The surface this nanobody covers on its target, an ABM domain-containing protein from Lactobacillales, is mostly helical, with a loop and a little beta strand alongside.

Target sequence: MKVINASFFIKGDQRDNFLSDTKELISETRKEDGCLAYNLYESLEERNTFIMVEIWKDQFAIDTHNQNPLLQNFVSKIADYSLKAPDLKISELGE

Starting nanobody: EVQLVESGGGLVQPGGSLRLSCAASGFDLLMYLMSWVRQAPGKGLEWIGRIDAFQVSYYNPSLKSLVTISRDNSKNTLYLQMNSLRAEDTATYYCAKGNPGDIGPPNNLDDYDYWGQGTTVTVSS

The two are predicted to dock like this:
Amino acid sequence: MKVINASFFIKGDQRDNFLSDTKELISETRKEDGCLAYNLYESLEERNTFIMVEIWKDQFAIDTHNQNPLLQNFVSKIADYSLKAPDLKISELGE
Amino acid sequence: EVQLVESGGGLVQPGGSLRLSCAASGFDLLMYLMSWVRQAPGKGLEWIGRIDAFQVSYYNPSLKSLVTISRDNSKNTLYLQMNSLRAEDTATYYCAKGNPGDIGPPNNLDDYDYWGQGTTVTVSS
């Protein structure tokens, strides 16, 4: 199993747009085959800093997700939402 | 205005190494898909590799052992490190800006909206 931590650093005036767009992305991503978890969290200490915590069955499920038009459209707006570039960490889930 | 300016090309001996630079202006290159592409004299375009908005790199399998793509956040600059150069690596090297929504494995070359002018590398004894 694979774990993805995607961190987002969002402009204050883009918060509502970001959250609105992620709501649809989250709902549809959870329906994808091989998506085991897909949850957005906000930092208690840094407003508008978010992390998407994802668990995927395997790399094939991730590769399929990366071709999803909803994800691609969301990512196409990342420069509009962001104070700075997002960060992505991928790891294997240890047992 | 978006601009991409490649530099660092020149004459290098076979077996040598070279680092090319692509200075970006008018946008934050860390937030976009960035690629290196080359064109040997009289040949078509050949994709070398890309780095996406999440800093994940993908390479042409035939070149993977010879090249490394990196970025410098402080200089808004993309790099291509090339090692063990051969005569067939003689080409004009371009950097290209893509859509941030293009993530994951490599895509069609038609997806790039801005290209640099290119920098020429000649591998010759």

All structures and binding effects here are computed predictions rather than measurements. Numbering runs sequentially along each chain, not by an antibody scheme. Every change is to the binder, and each variant is built on the best design so far, the incumbent.

The first variant is A53I in CDR2, where alanine only grazes target P86. Under this change, predicted affinity goes up sharply. I53 rests against target I78 and P86, and the pose shifts, separating binder M31, Y32 and F54 from target S82, A79 and F8, respectively. The larger side chain probably fills hydrophobic space that alanine left empty. A53I is carried forward.

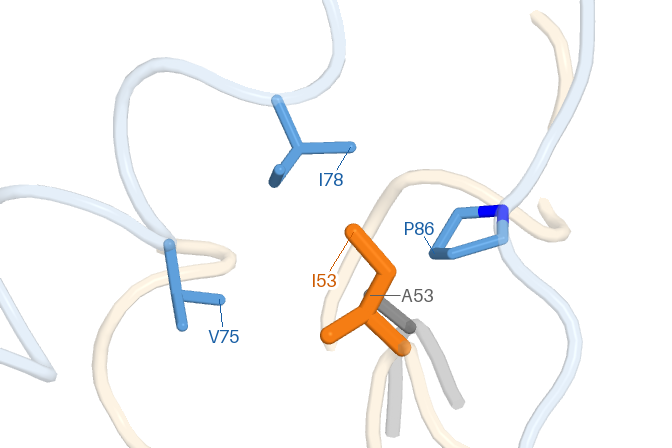
A53I beside target V75, I78 and P86, with the old side chain gray, the new one orange and target residues blue. Only one of the repeated predictions is pictured each time, with dashes for its possible hydrogen bonds; the description keeps to bonds found in a majority of the models.

Next is I103S in CDR3, where isoleucine lies against target N66, L71 and V75. Against the incumbent, it is predicted to lose heavily on binding. No reliable pose emerges, plausibly because serine is too small and polar to cover this largely nonpolar helical patch.

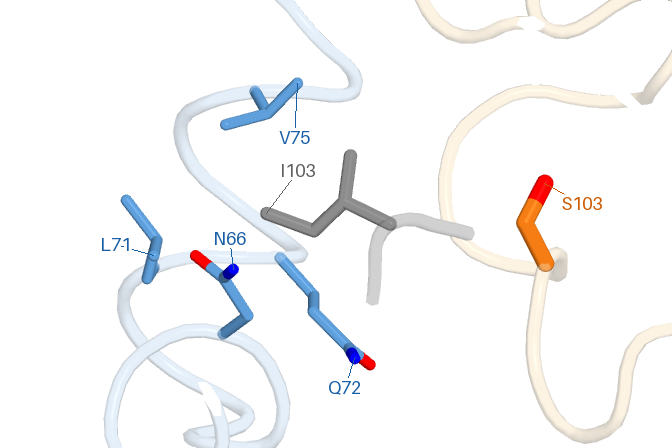
I103S overlaid on the incumbent's pose, near target N66, L71 and V75.

D28T, I103G and D113A change that same isoleucine and two aspartates with no steady target contact. Per the model, they probably impair recognition severely. The binder cannot be placed with confidence, and removal of the I103 side chain is the likeliest cause.

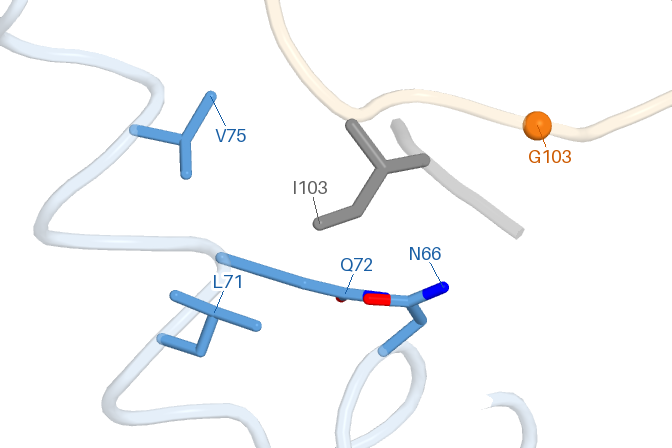
I103G on the incumbent's pose, beside target N66, L71 and V75.

M31F, G101S and I103G come next. In CDR1, M31 touches target A79, K84 and A85, while CDR3's G101 skims target Q72, V75 and S76, beside the patch under binder I103. With these changes, expected affinity drops steeply. There is no dependable pose, and M31F cannot be judged apart from its companions.

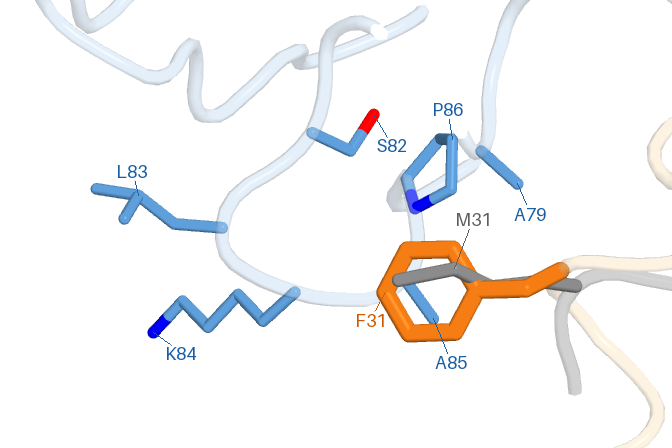
M31F near target A79, S82, K84 and A85.

Another variant combines M31F, at that same target loop, with Q55G and S57I, at CDR2 positions lacking steady contacts. It is predicted to beat the incumbent on binding. F31 keeps methionine's partners and adds target I78 and S82, while binder F54 also reaches I78. G55 and I57 remain unengaged, so the broad ring is a plausible, though not isolated, source of the gain. All three changes are kept.

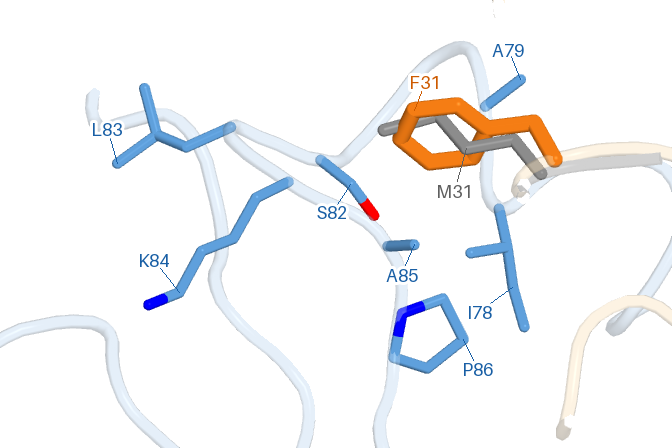
M31F among target I78, A79, S82, K84 and A85.

F31Y, F54V and P105H alter that new ring and two other contacts. F54 lies against target F8, V75, I78, P86 and L88, while P105 touches target D63 and makes a backbone hydrogen bond to target Q67. Modelled recognition suffers badly. No convincing pose remains; shrinking F54 may uncover hydrophobic surface, but the other changes could contribute.

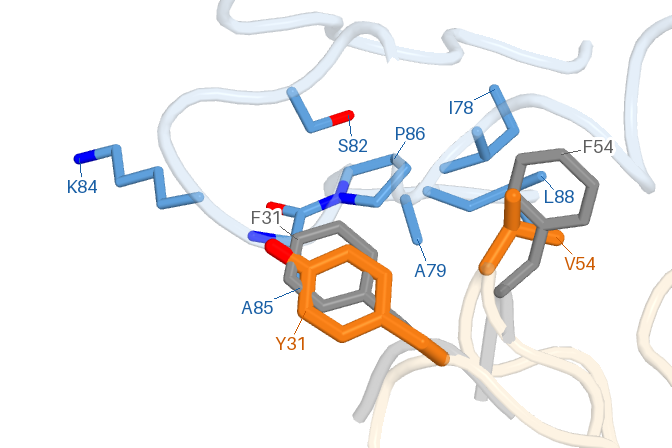
F31Y and F54V with target I78, A79, P86 and L88.

F31H alone replaces the ring touching target I78, A79, S82, K84 and A85. Under it, computed affinity goes down. Histidine hydrogen-bonds to the backbone of target A85 but gives up I78 and S82. Binder I53 gains target V75, and binder F54 loses target I78. Nonpolar coverage seems worth more here than the new hydrogen bond.

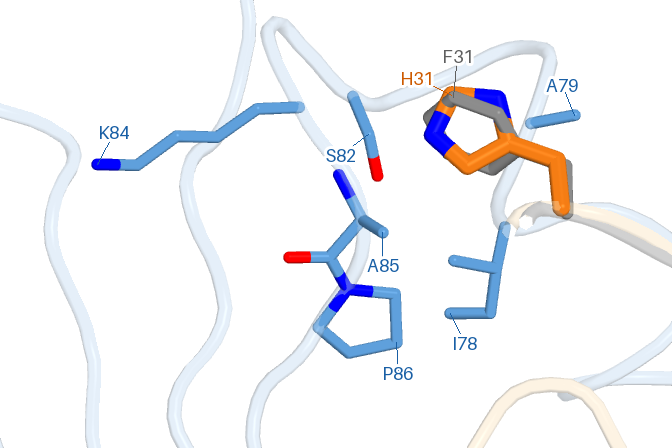
F31H beside target I78, A79, S82 and A85.

I53K, F54M and I103Q change the CDR2 pair sharing target I78 and P86, plus the isoleucine over target L71. Against the incumbent, the prediction is a large loss of binding. The pose is uncertain. Burying lysine's charge would probably be costly, though this variant doesn't test that separately.

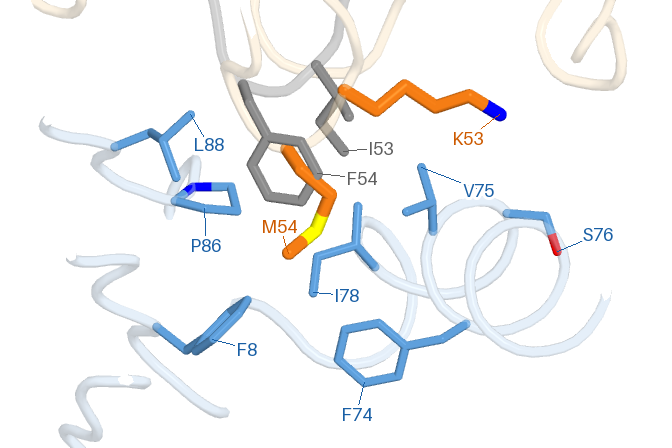
F54M and I53K near target F8, V75, I78 and P86.

In L30F, F54A and V56L, the original L30 touches target A85, F54 spans the hydrophobic patch around target P86, and V56 brushes target L88. Per the model, recognition is probably much poorer. No trustworthy pose is found, and the missing F54 ring is the main suspect.

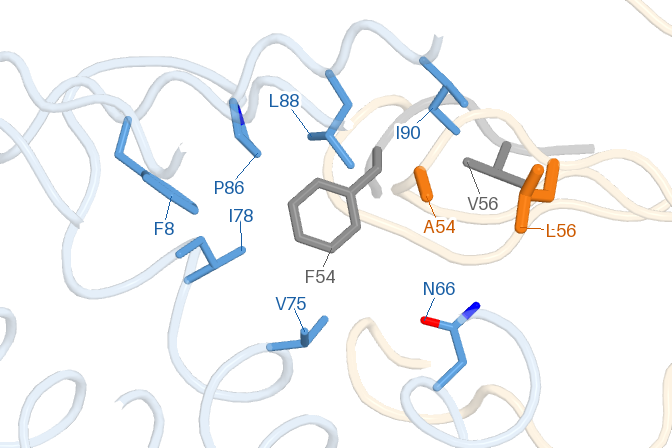
F54A and V56L with target F8, V75, P86 and L88.

I53Y, G101A and I103W enlarge residues lying at target I78, S76 and L71, respectively. Under these changes, predicted affinity falls a long way. The binder finds no clear placement, perhaps because the interface cannot accommodate so much added bulk.

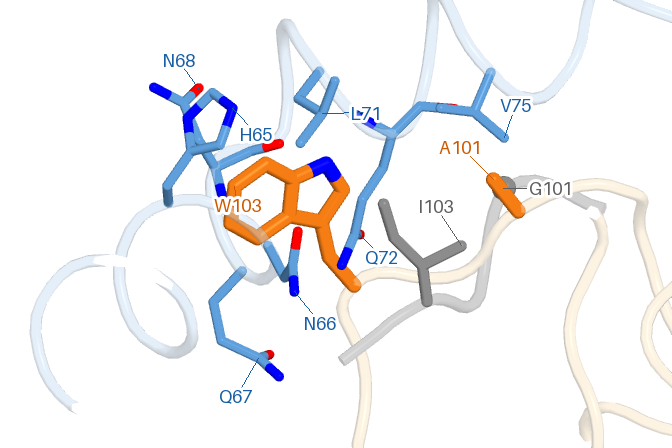
I103W and G101A on the incumbent's pose, near target N66, L71, Q72 and V75.

Y32S, N108R and D111P change one CDR1 and two CDR3 residues, none in steady contact with the target. Against the incumbent, this variant likely wins on predicted binding. The new residues make no steady contact either, but binder I53 gains target V75, and binder P105 moves its packing from target D63 to Q67. The contacts don't clearly explain the gain; altered loop shape is one possibility. All three changes are carried forward.

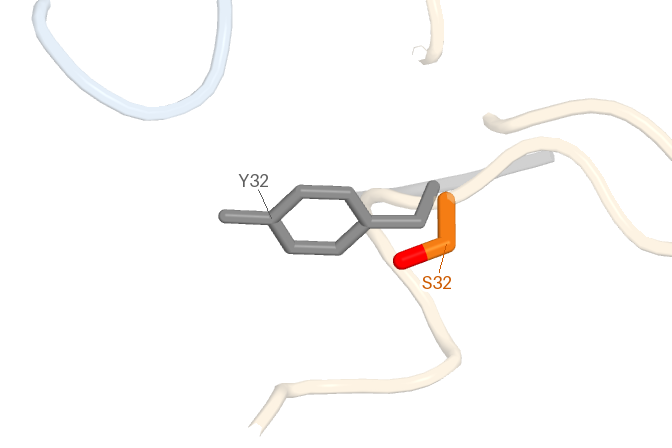
Y32S, with no target residue close enough to draw.

I53L, F54A and I103M follow. I53 and F54 now share target V75, I78 and P86, while I103 meets target N66 and L71. The model suggests greatly impaired recognition. No pose is well supported although every replacement is nonpolar, so size and shape probably matter along with hydrophobicity.

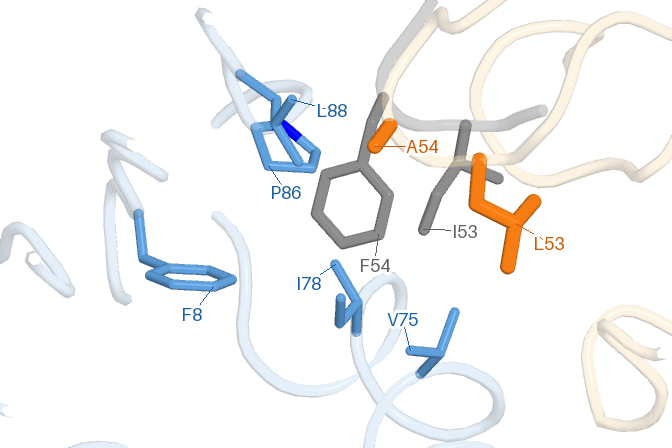
F54A and I53L on the incumbent's pose, with target V75, I78, P86 and L88.

F54N, P100G and I103L replace the ring over target P86, a proline against target S76 and the isoleucine at target L71. With them, expected affinity plunges. Without a reliable pose, the cause could be polar asparagine on a hydrophobic patch, a looser CDR3 or leucine's different branching.

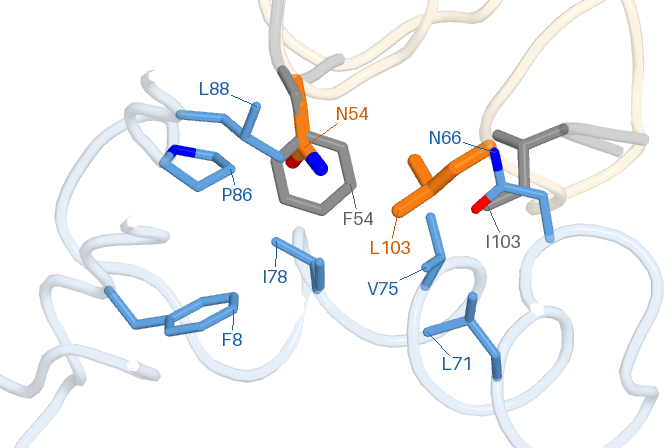
F54N and I103L on the incumbent's pose, near target F8, N66, L71 and P86.

Y58T, P100A and I103D again alter the contacts with target S76 and L71, along with a tyrosine that skirts target Q59, D63 and N66. Predicted binding falls far behind the incumbent's. The placement is unresolved, and aspartate's charge beside target L71 is a likely liability.

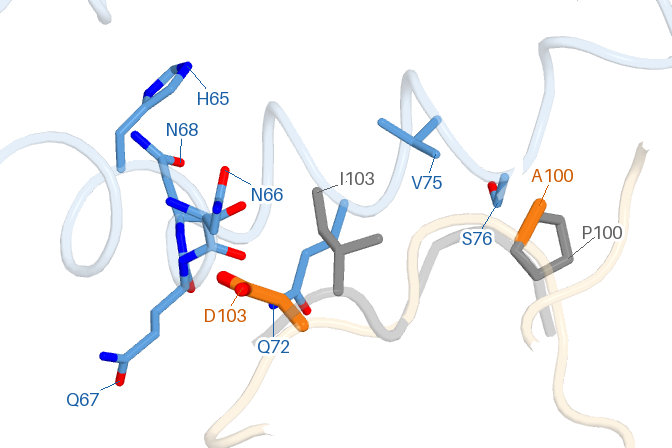
I103D and P100A on the incumbent's pose, beside target N66, V75 and S76.

I103N changes only the residue against target N66 and L71. Per the model, it probably weakens recognition greatly. Asparagine merely brushes target N66, Q67 and Q72, leaving L71, and binder F54 loses target I78. Since asparagine is not much smaller than isoleucine, this points to a need for nonpolar contact.

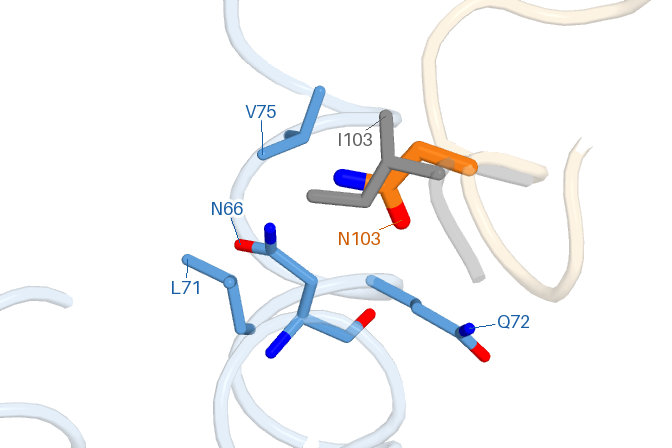
I103N near target N66, L71, Q72 and V75.

I103H puts a ring at that same contact with target N66 and L71. Under it, computed affinity drops sharply. No settled pose results, and flat, polar histidine seems a poor substitute for a branched hydrocarbon.

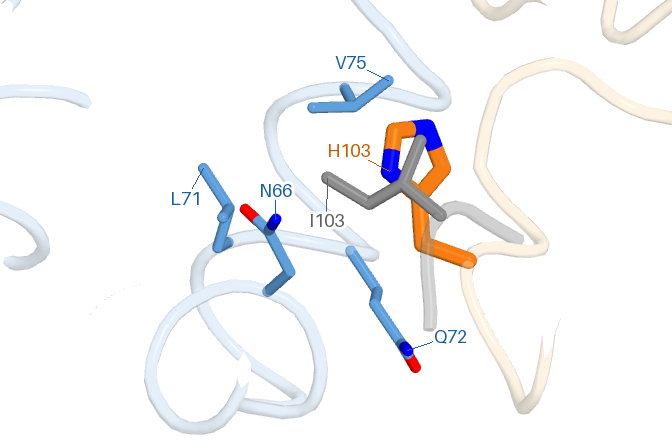
I103H beside target N66, L71, Q72 and V75.

P105Q replaces the CDR3 proline resting on target Q67. Against the incumbent, it likely ties on modelled binding. Glutamine only grazes Q67, and binder F54 loses target I78, suggesting that neither contact is decisive. The incumbent stays.

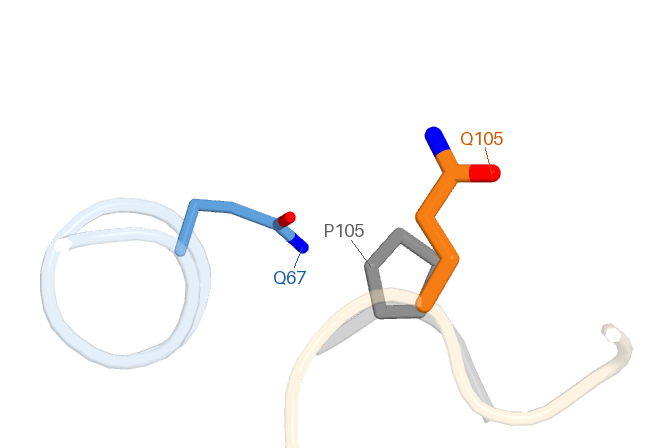
P105Q next to target Q67.

G101E adds a side chain where glycine lightly touches target Q72, V75 and S76. Per the model, it probably impairs recognition. Yet glutamate sits against target Q72 and S76, and binder F54 gains a backbone-to-backbone hydrogen bond with target L88. These contacts don't explain the loss; partly burying a charge or straining the loop might.

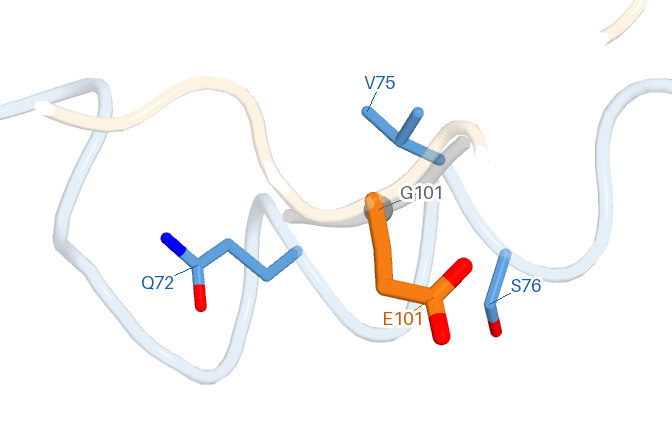
G101E with target Q72, V75 and S76.

P100A removes the proline ring lying against target S76. Under this change, predicted affinity holds about steady. Alanine contacts target V75 instead, apparently trading one small contact for another, and the change is not kept.

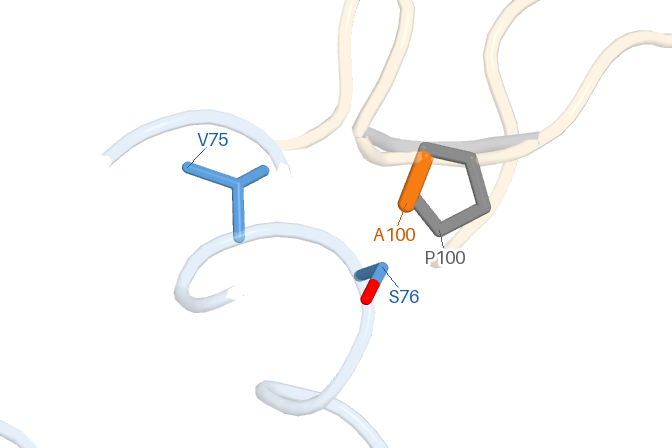
P100A beside target V75 and S76.

The best design overall carries M31F, Y32S, A53I, Q55G, S57I, N108R and D111P. It is predicted to bind far better than the start, with a confidently modelled interface.

Final sequence: EVQLVESGGGLVQPGGSLRLSCAASGFDLLFSLMSWVRQAPGKGLEWIGRIDIFGVIYYNPSLKSLVTISRDNSKNTLYLQMNSLRAEDTATYYCAKGNPGDIGPPNRLDPYDYWGQGTTVTVSS

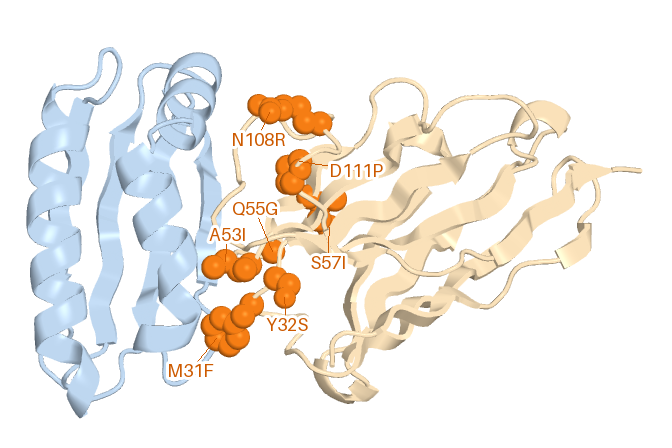
The whole final complex, with the target pale blue, the binder pale orange and side chains that differ from the start as orange spheres.

For this target, the predictions favor well-fitted hydrophobic side chains from all three CDRs. Binder position 53 does much better with isoleucine than alanine, covering target V75, I78 and P86. Position 103 favors isoleucine against target N66 and L71: serine, asparagine and histidine are each very costly alone, while the other replacements appear only in losing combinations. Phenylalanine is preferred at 31, along target I78, A79 and the adjoining loop. It also looks important at 54, reaching from the target's helix to strand residues F8 and L88, although that position is never changed alone.

Binder L30, P100 and P105 supply smaller contacts, with alanine tolerated at 100 and glutamine at 105. S32, R108 and P111 are favored as a set despite making no steady contact. The predictions argue against polar residues at 103, histidine at 31 and glutamate at 101, and more tentatively against removing the ring at 54 or putting a charge or a bulky aromatic at 53.